Student: A tryptophan sits on one strand of this site, in a PEP-CTERM protein-sorting domain-containing protein from the Telluria group. The target sequence is: MQATLIRTAFAAALLCSGAAQAGTIDTHAFTLDSAGDGPAADIALIGDDANRATFSLDGLMRHMHSSVDSAGVPSASTDSPAQAGYGIGVKSGYRITGLTISGTFSGSLAPADGGAAGNDIGLSFVAWPPGQVPLWSNYAHAVDLDGDHAFSVTLGTQALRGEFLLGVLGSATASADSALFHDDATDTDSWLGSAAQVRVGNLVLTVDVAPVPEPQAWLMLLGGMGALGAWRRRVSAARNASQQ

The starting nanobody, numbered sequentially along its chain, is: QVQLQESGGGLVQAGGSLRLSCAASGNIFNIIIMGWYRQAPGKERELVASIIGRAFTIYADSVKGRFTISRDNAKNTVYLQMNSLKPEDTAVYYCAAIPYRAGYLNPYDASAYDYWGQGTQVTVSS

Predicted starting complex, target first:
């Protein structure tokens, strides 16, 4: 009988456990895990205080950047879609009281005379709580931005417990149409280029947290629910028997 | 303005498979939910499946375990993989979308969907 088989199985189990924990961020009130969306879901904890945690949404910032220049061609465009999913597990003794996403959209537009330039940037955010209740959503959006646009949007104030998903969907789009220039002296045409760009910076997720009320309040609540449950079972049993 | 175009419908034998595609174009980053509805002759339009990003899926009870909704990261395209098809699955299948919105959403409410495709026929023969 070979002792080597037992040691091999033990080592394999440890390696699987280590790999399964990669990418989990642990705060005092909840865990956060990137739910398999690759580099766009890259996220960093930047603060973990008594009543809030803050995260930099680094992957979304890197992917939501579009820039075009149409010089030499009639037009150019690009878009930079990004999406990220985060699994959130709220620890016993806590609740989440707010989810806020803030940032700054920045863009520029440089149309040629007779050309055009445009941009469009937006983020949509969804919290998917347990059960089949309606989803919570919000968004931020800017069109044809030439400058900065700060935003701060909250997904709701209802307390969240247990496990849920936070989804963020976004895109940064830029387009440029050249102006046609005809040089009469050389009898040639050329495309005078337009340019556009748009991006998001300082993209932060803020998670507000609070402790669950004192145990004495819970004991009173549980006692009341227990009494109602017992009463309902007795009423339901009596109704079923009378219907027979 | 968003345009939705379905493809991939057709005739298939019972027990077979089809994959439907829905390509979205226009102002597409404003779309928070995409999904599939179907309408059989003489029946009301019903939800088949919905997806938010890639992380949350909803299925009608009649298709759970047989149908899978998914989204292509690069193409703004949503797919419906339909396996173990039954004659009862015969219908026109519609792609639908809910634009961005503050507050809460109800994927089961057809009136919440602002954008609809033209539909693609799926016919499952015995």
């Amino acid at each position: 009988m070979q002792a080597t088989l037992i040691r091999t199985a033990f080592a394999a189990a440890l390696l699987c456990s280590g790999a399964a924990q990669a990418g989990t961020i642990d705060t005092h009130a909840f865990t956060l895990d990137s739910a398999g969306d690759g580099p766009a879901a890259d996220i960093a904890l930047i603060g973990d205080d008594a009543n809030r945690a803050t995260f930099s949404l680094d992957g979304l910032m890197r992917h939501m950047h579009s820039s075009v220049d149409s010089a030499g061609v009639p037009s150019a465009s690009t878009d930079s879609p990004a999406q990220a999913g985060y699994g959130i597990g709220v620890k016993s003794g806590y609740r989440i009281t707010g989810l806020t996403i803030s940032g700054t959209f920045s863009g520029s537009l440089a149309p040629a005379d007779g050309g055009a330039a445009g941009n469009d940037i937006g983020l949509s955010f969804v919290a998917w709580p347990p059960g089949q209740v309606p989803l919570w959503s919000n968004y931020a959006h800017a069109v044809d931005l030439d400058g900065d646009h700060a935003f701060s949007v909250t997904l709701g104030t209802q307390a969240l417990r247990g496990e849920f998903l936070l989804g963020v969907l976004g895109s940064a789009t830029a387009s440029a149409d050249s102006a046609l220039f005809h040089d009469d002296a050389t009898d040639t045409d050329s495309w005078l280029g337009s340019a556009a760009q748009v991006r998001v910076g300082n993209l932060v997720l803020t998670v507000d947290v609070a402790p669950v009320p004192e145990p004495q309040a819970w004991l009173m609540l549980l006692g009341g629910m227990g009494a109602l449950g017992a009463w309902r079972r007795r009423v339901s049993a009596a109704r079923n028997a009378s219907q027979q | 303005q968003v345009q939705l175009q379905e493809s991939g419908g057709g005739l298939v034998q019972a027990g077979g498979s089809l994959r439907l595609s829905c390509a979205a174009s226009g102002n597409i980053f404003n779309i928070i939910i995409m999904g599939w509805y179907r309408q059989a002759p003489g029946k009301e339009r019903e939800l088949v499946a919905s997806i938010i990003g890639r992380a949350f899926t909803i299925y009608a009870d009649s298709v759970k375990g047989r149908f899978t909704i998914s989204r292509d990261n690069a193409k703004n395209t949503v797919y419906l993989q339909m396996n173990s098809l039954k004659p009862e699955d015969t219908a026109v299948y519609y792609c639908a979308a809910i634009p961005y919105r503050a507050g809460y959403l109800n994927p089961y409410d057809a009136s919440a969907y602002d954008y609809w495709g033209q539909g693609t026929q799926v016919t499952v023969s015995s």

How do they meet?

Tutor: The binder's CDR2 loop covers that tryptophan, target W128. CDR1 reaches target H141, while CDR3 pairs its backbone with target L135 and S137. All structures and outcomes here come from computed models and their scores, with nothing measured.

Student: I'll name binder substitutions, then their target contacts. Take A55→F/F56→E in CDR2, where A55 has no steady partner and F56 grazes L165.

Tutor: This mutant is far superior by the score and becomes the current lead. The pose shifts, with F55 lying against target Q83, A84, G85, G167 and L169, and E56 hydrogen-bonding to W128. The target's glycines probably leave room for a ring, though either substitution could supply the gain.

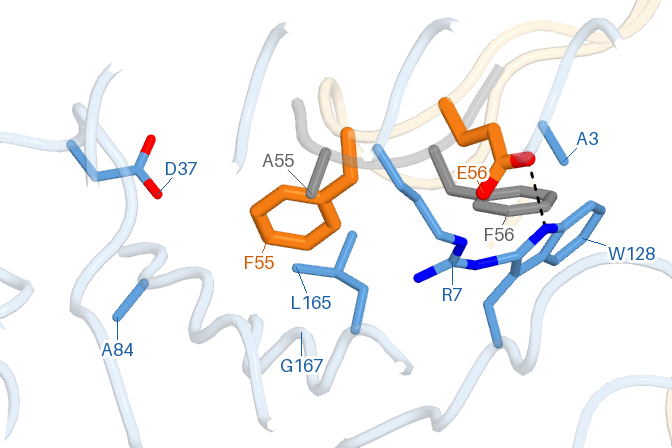
A55→F/F56→E near target A84, W128 and G167, with old side chains gray, new ones orange and target residues blue. Throughout, dashed lines are the polar contacts of just the one model drawn; the text counts only contacts that most of the models share.

Student: What about F55→V/Y104→K? F55 covers that glycine patch, and Y104 in CDR3 touches target P134, W136 and Q158.

Tutor: It scores as inferior. V55 has no steady contact, K104 lacks tyrosine's hydrogen bonds, and E56 loses its bond to target W128. Valine may be too short for the patch.

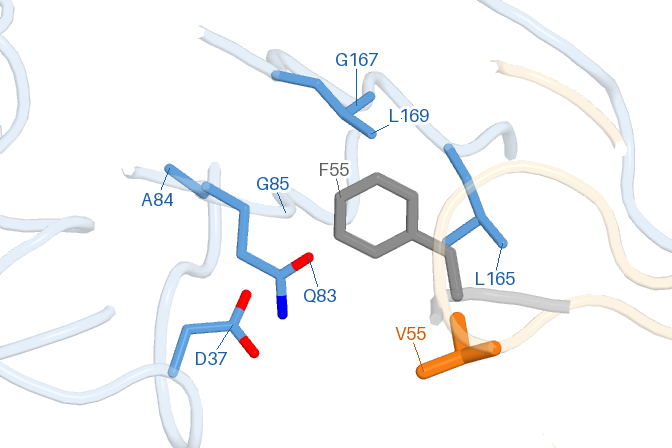
F55→V beside target Q83, G85, G167 and L169.

Student: F29 in CDR1 rests on target G122, H141 and S171, while Y100 in CDR3 meets Y139 and H141. How does F29→K/Y100→S fare?

Tutor: About level, so the lead stays. In a shifted pose, K29 forms a salt bridge with target D120, and S100 hydrogen-bonds to S124. Losses elsewhere may offset these gains.

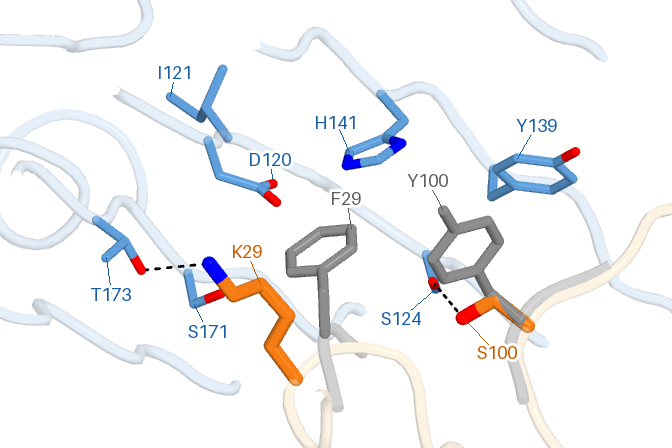
F29→K/Y100→S among target D120, S124, Y139 and T173.

Student: And F29→M/I52→A/F55→Q? Besides both phenylalanines, it replaces I52, which lies against target W128 and L135.

Tutor: Far inferior by the score. No reliable pose emerges, so contacts cannot explain it, though shedding so much nonpolar surface is a plausible cause.

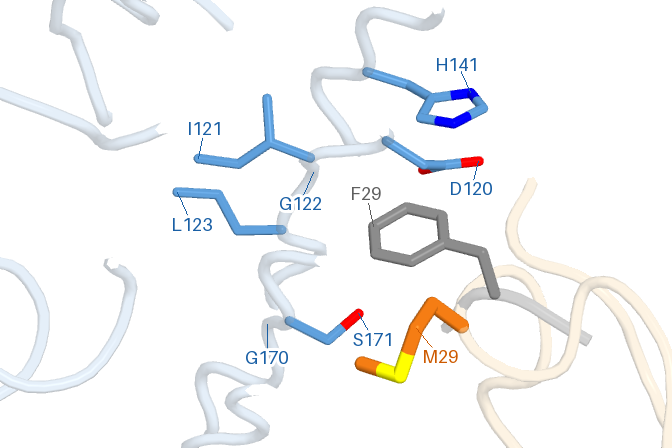
F29→M overlaid on the earlier pose, near target G122, H141 and S171.

Student: I32 in CDR1 touches target S124, and E56 bonds to W128. What does I32→P/E56→L do?

Tutor: It ranks far inferior, and its placement is uncertain. Proline may distort CDR1, and leucine's side chain cannot hydrogen-bond.

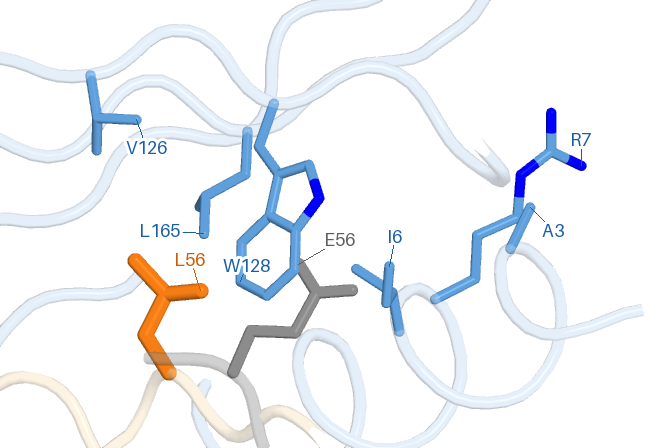
E56→L near target V126, W128 and L165.

Student: F29→S/Y104→R replaces the rings beside target H141 and P134. What follows?

Tutor: The score is essentially unchanged, and the lead stands. S29 only brushes the target, while R104 keeps contact with P134. Neither ring seems essential.

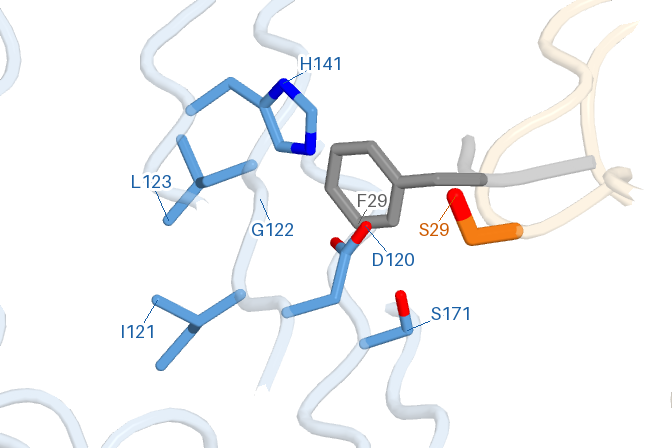
F29→S beside target D120, H141 and S171.

Student: How about R54→L/T57→V/N106→Y? The old residues skim target Q83, I6 and V133, respectively.

Tutor: That mutant is inferior by the score. L54 and V57 settle against target Q83 and I6, but Y106 finds no steady partner and Y104 loses its bond to Q158. These mixed changes give no clear explanation.

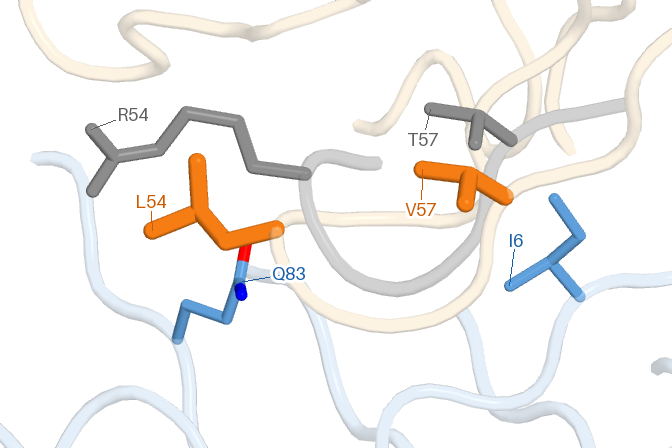
R54→L/T57→V with target Q83 and I6.

Student: And F55→N/Y104→D, changing the rings on the glycine patch and on target P134 and W136?

Tutor: The score puts it far below the lead, without a dependable pose. Polar asparagine may suit the patch poorly, but its effect cannot be separated from aspartate's.

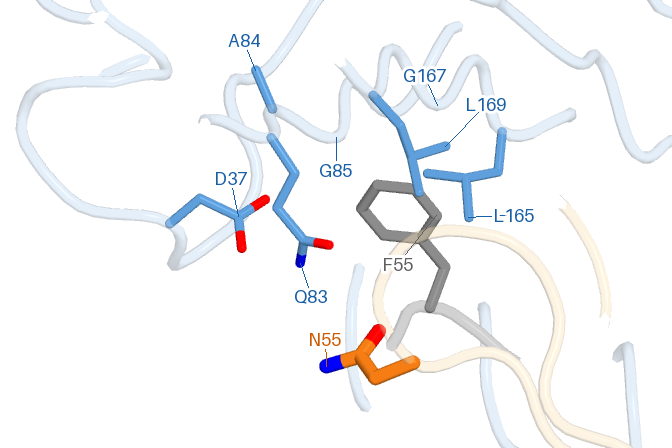
F55→N overlaid on the earlier pose, near target G85, G167 and L169.

Student: G53 in CDR2 lightly touches target Q83 and L169. What of G53→R/Y104→L, which also replaces the tyrosine on P134?

Tutor: Again far inferior, with no trustworthy placement. Arginine might crowd the space where glycine fits.

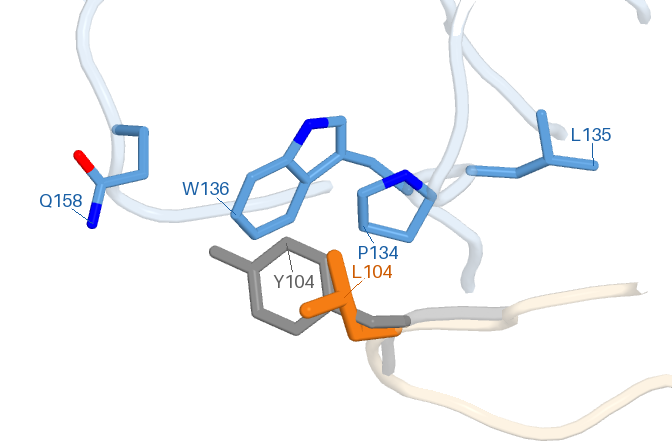
Y104→L beside target P134, W136 and Q158.

Student: Consider I52→L/Y100→R/L105→I. I52 meets target W128 and L135, Y100 meets Y139 and H141, and L105 meets L135 and S137.

Tutor: Superior by the score, this becomes the current lead. The pose shifts, placing L52 on target V126 and W128. R100 lies along Y139 and hydrogen-bonds to H141, while I105 keeps the backbone bond to L135. The fit may be better, but no single substitution can take credit.

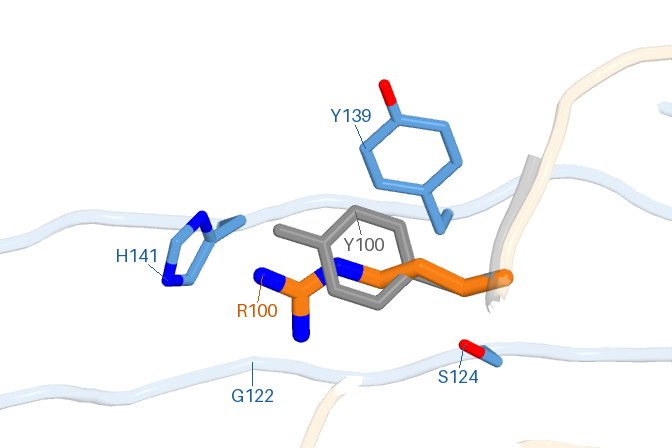
Y100→R near target Y139 and H141.

Student: Now Y104 rests on target P134 and W136, and P107 on W128, V133 and L135. What happens with Y104→D/P107→Q?

Tutor: It ranks superior, and both substitutions carry forward. D104 keeps target P134 and Q107 keeps L135. Elsewhere, F55 gains contact with W128, and E56 hydrogen-bonds to W128 and the G131 backbone, so CDR2 may be seated better. Aspartate is evidently acceptable here, which suggests that losing F55 drives the F55→N/Y104→D result.

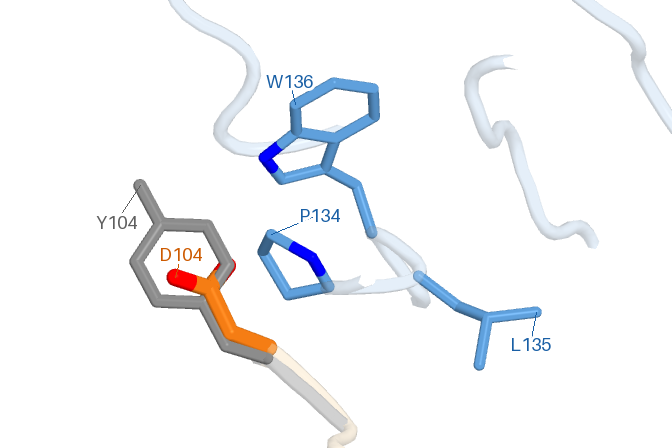
Y104→D beside target P134, L135 and W136.

Student: What about G53→V/F55→M/T57→M? G53 grazes target Q83 and L169, F55 spans the patch and W128, and T57 has no steady partner.

Tutor: By the score, it is far inferior. V53 gains contacts, but M55 misses target Q83, A84 and L169, and binder R54 loses its hydrogen bonds to Q83. Flexible methionine may be a poor replacement for a flat ring, or valine may disturb the loop.

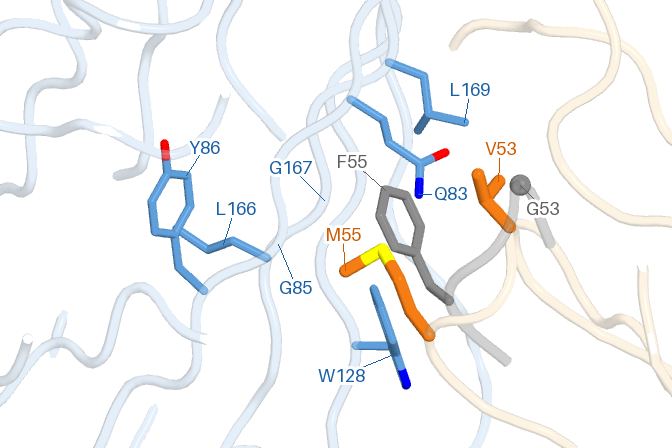
G53→V/F55→M among target Q83, G85, W128 and L169.

Student: And F55→T/E56→L, replacing that ring and the glutamate bonded to target W128 and G131?

Tutor: This too scores as far inferior. T55 leaves the patch, and L56 touches target W128 without either hydrogen bond. Both losses probably matter.

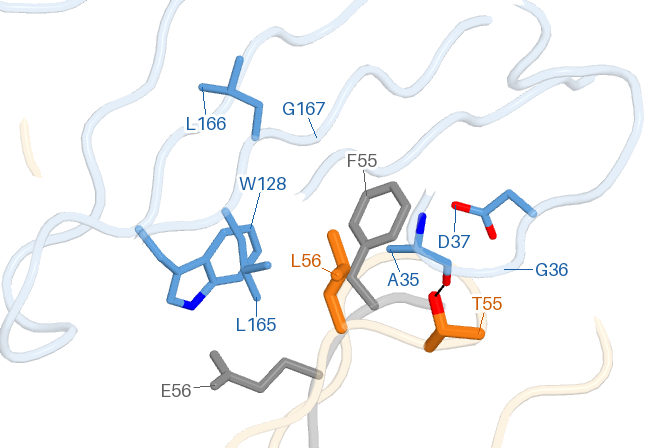
F55→T/E56→L near target D37, W128 and G167.

Student: I105 lies on target L135 and S137, N106 touches V133, and T57 remains free. How does T57→L/I105→G/N106→S compare?

Tutor: It is inferior by a wide margin. L57 reaches target W128, but G105 retains only the backbone bond and S106 merely skims P134. Binder F29 also changes partners. Glycine may loosen CDR3 as well as removing side-chain contact.

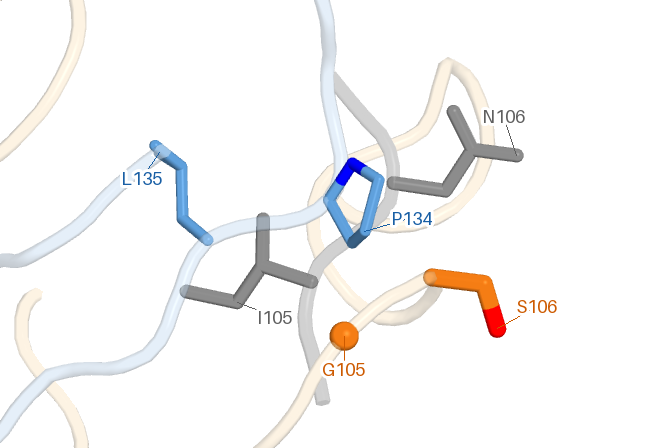
I105→G/N106→S near target P134 and L135, with the old binder overlaid on the new pose.

Student: Take F55→A/R100→Y/A102→E. F55 covers the patch, R100 now touches target G122 and Y139, and A102 touches N138.

Tutor: Far inferior by the score, with no reliable pose to inspect. Removing the F55 ring is a likely contributor, although the CDR3 charge changes could also hurt.

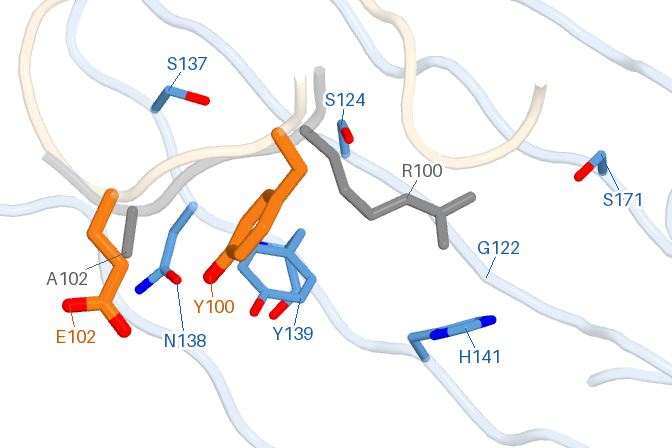
R100→Y/A102→E overlaid on the earlier pose, near target G122, N138 and Y139.

Student: What of E56→V/T57→N/Q107→L? E56 bonds to target W128 and G131, T57 lacks a partner, and Q107 touches L135.

Tutor: The mutant ranks inferior. V56 rests on target W128 and L165, N57 stays free, and L107 keeps L135. Losing glutamate's hydrogen bonds, along with F55's contact with W128, probably outweighs the added packing.

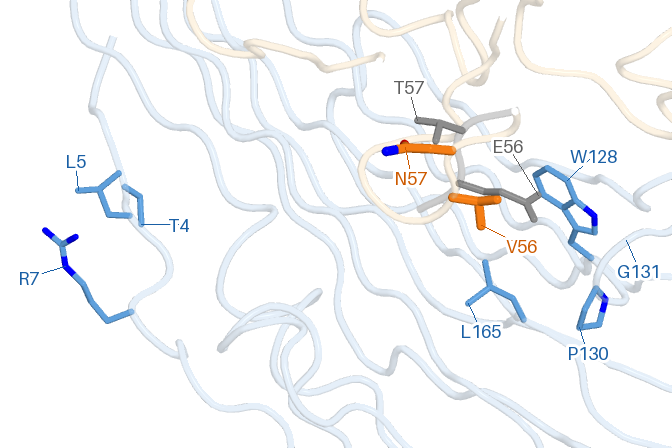
E56→V/T57→N near target W128, G131 and L165.

Student: And R100→K/G103→R? R100 meets target G122 and Y139, while G103 pairs backbones with S137.

Tutor: Its score is far inferior. The pose shifts, K100 hydrogen-bonds to target S124 and S171, and R103 touches Y139 without the S137 backbone bond. A bulky replacement for glycine may disrupt that pairing.

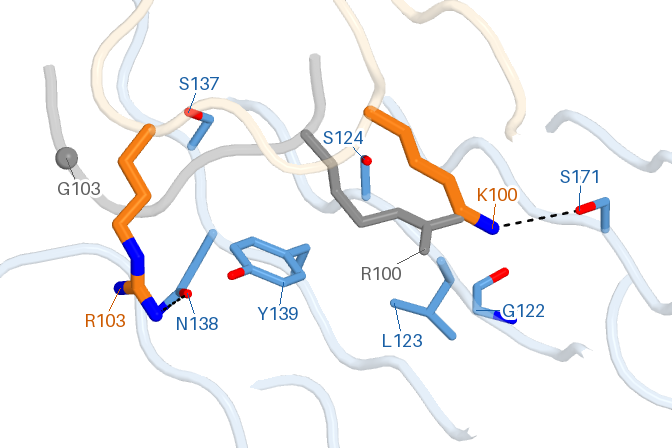
R100→K/G103→R among target S124, S137, Y139 and S171.

Student: Which design is best overall?

Tutor: The one carrying I52→L/A55→F/F56→E/Y100→R/Y104→D/L105→I/P107→Q. It is far superior to the start by the score, with a confidently predicted interface. Its sequence is: QVQLQESGGGLVQAGGSLRLSCAASGNIFNIIIMGWYRQAPGKERELVASILGRFETIYADSVKGRFTISRDNAKNTVYLQMNSLKPEDTAVYYCAAIPRRAGDINQYDASAYDYWGQGTQVTVSS

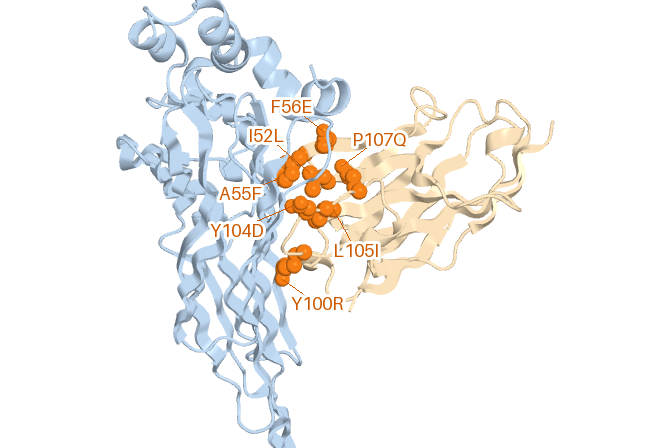
The final complex, with the target pale blue, the binder pale orange and substituted side chains as orange spheres.

Student: What does this target want from a binder?

Tutor: In CDR2, the predictions favor phenylalanine at 55 over target G85 and G167, and glutamate at 56 bonding to W128 and G131. Beside them, a nonpolar residue at 52 covers target W128 and L135, and binder R54 bonds to Q83.

In CDR3, they favor backbone pairing with target S137 and L135, through glycine at 103 and a branched nonpolar residue at 105, with arginine at 100 against Y139. Binder positions 29 and 104 appear more permissive.

They argue against replacing F55, making position 56 nonpolar, enlarging G53 or G103, or stripping the side chain from 105. Each of these is an inference, because every mutant changes more than one residue.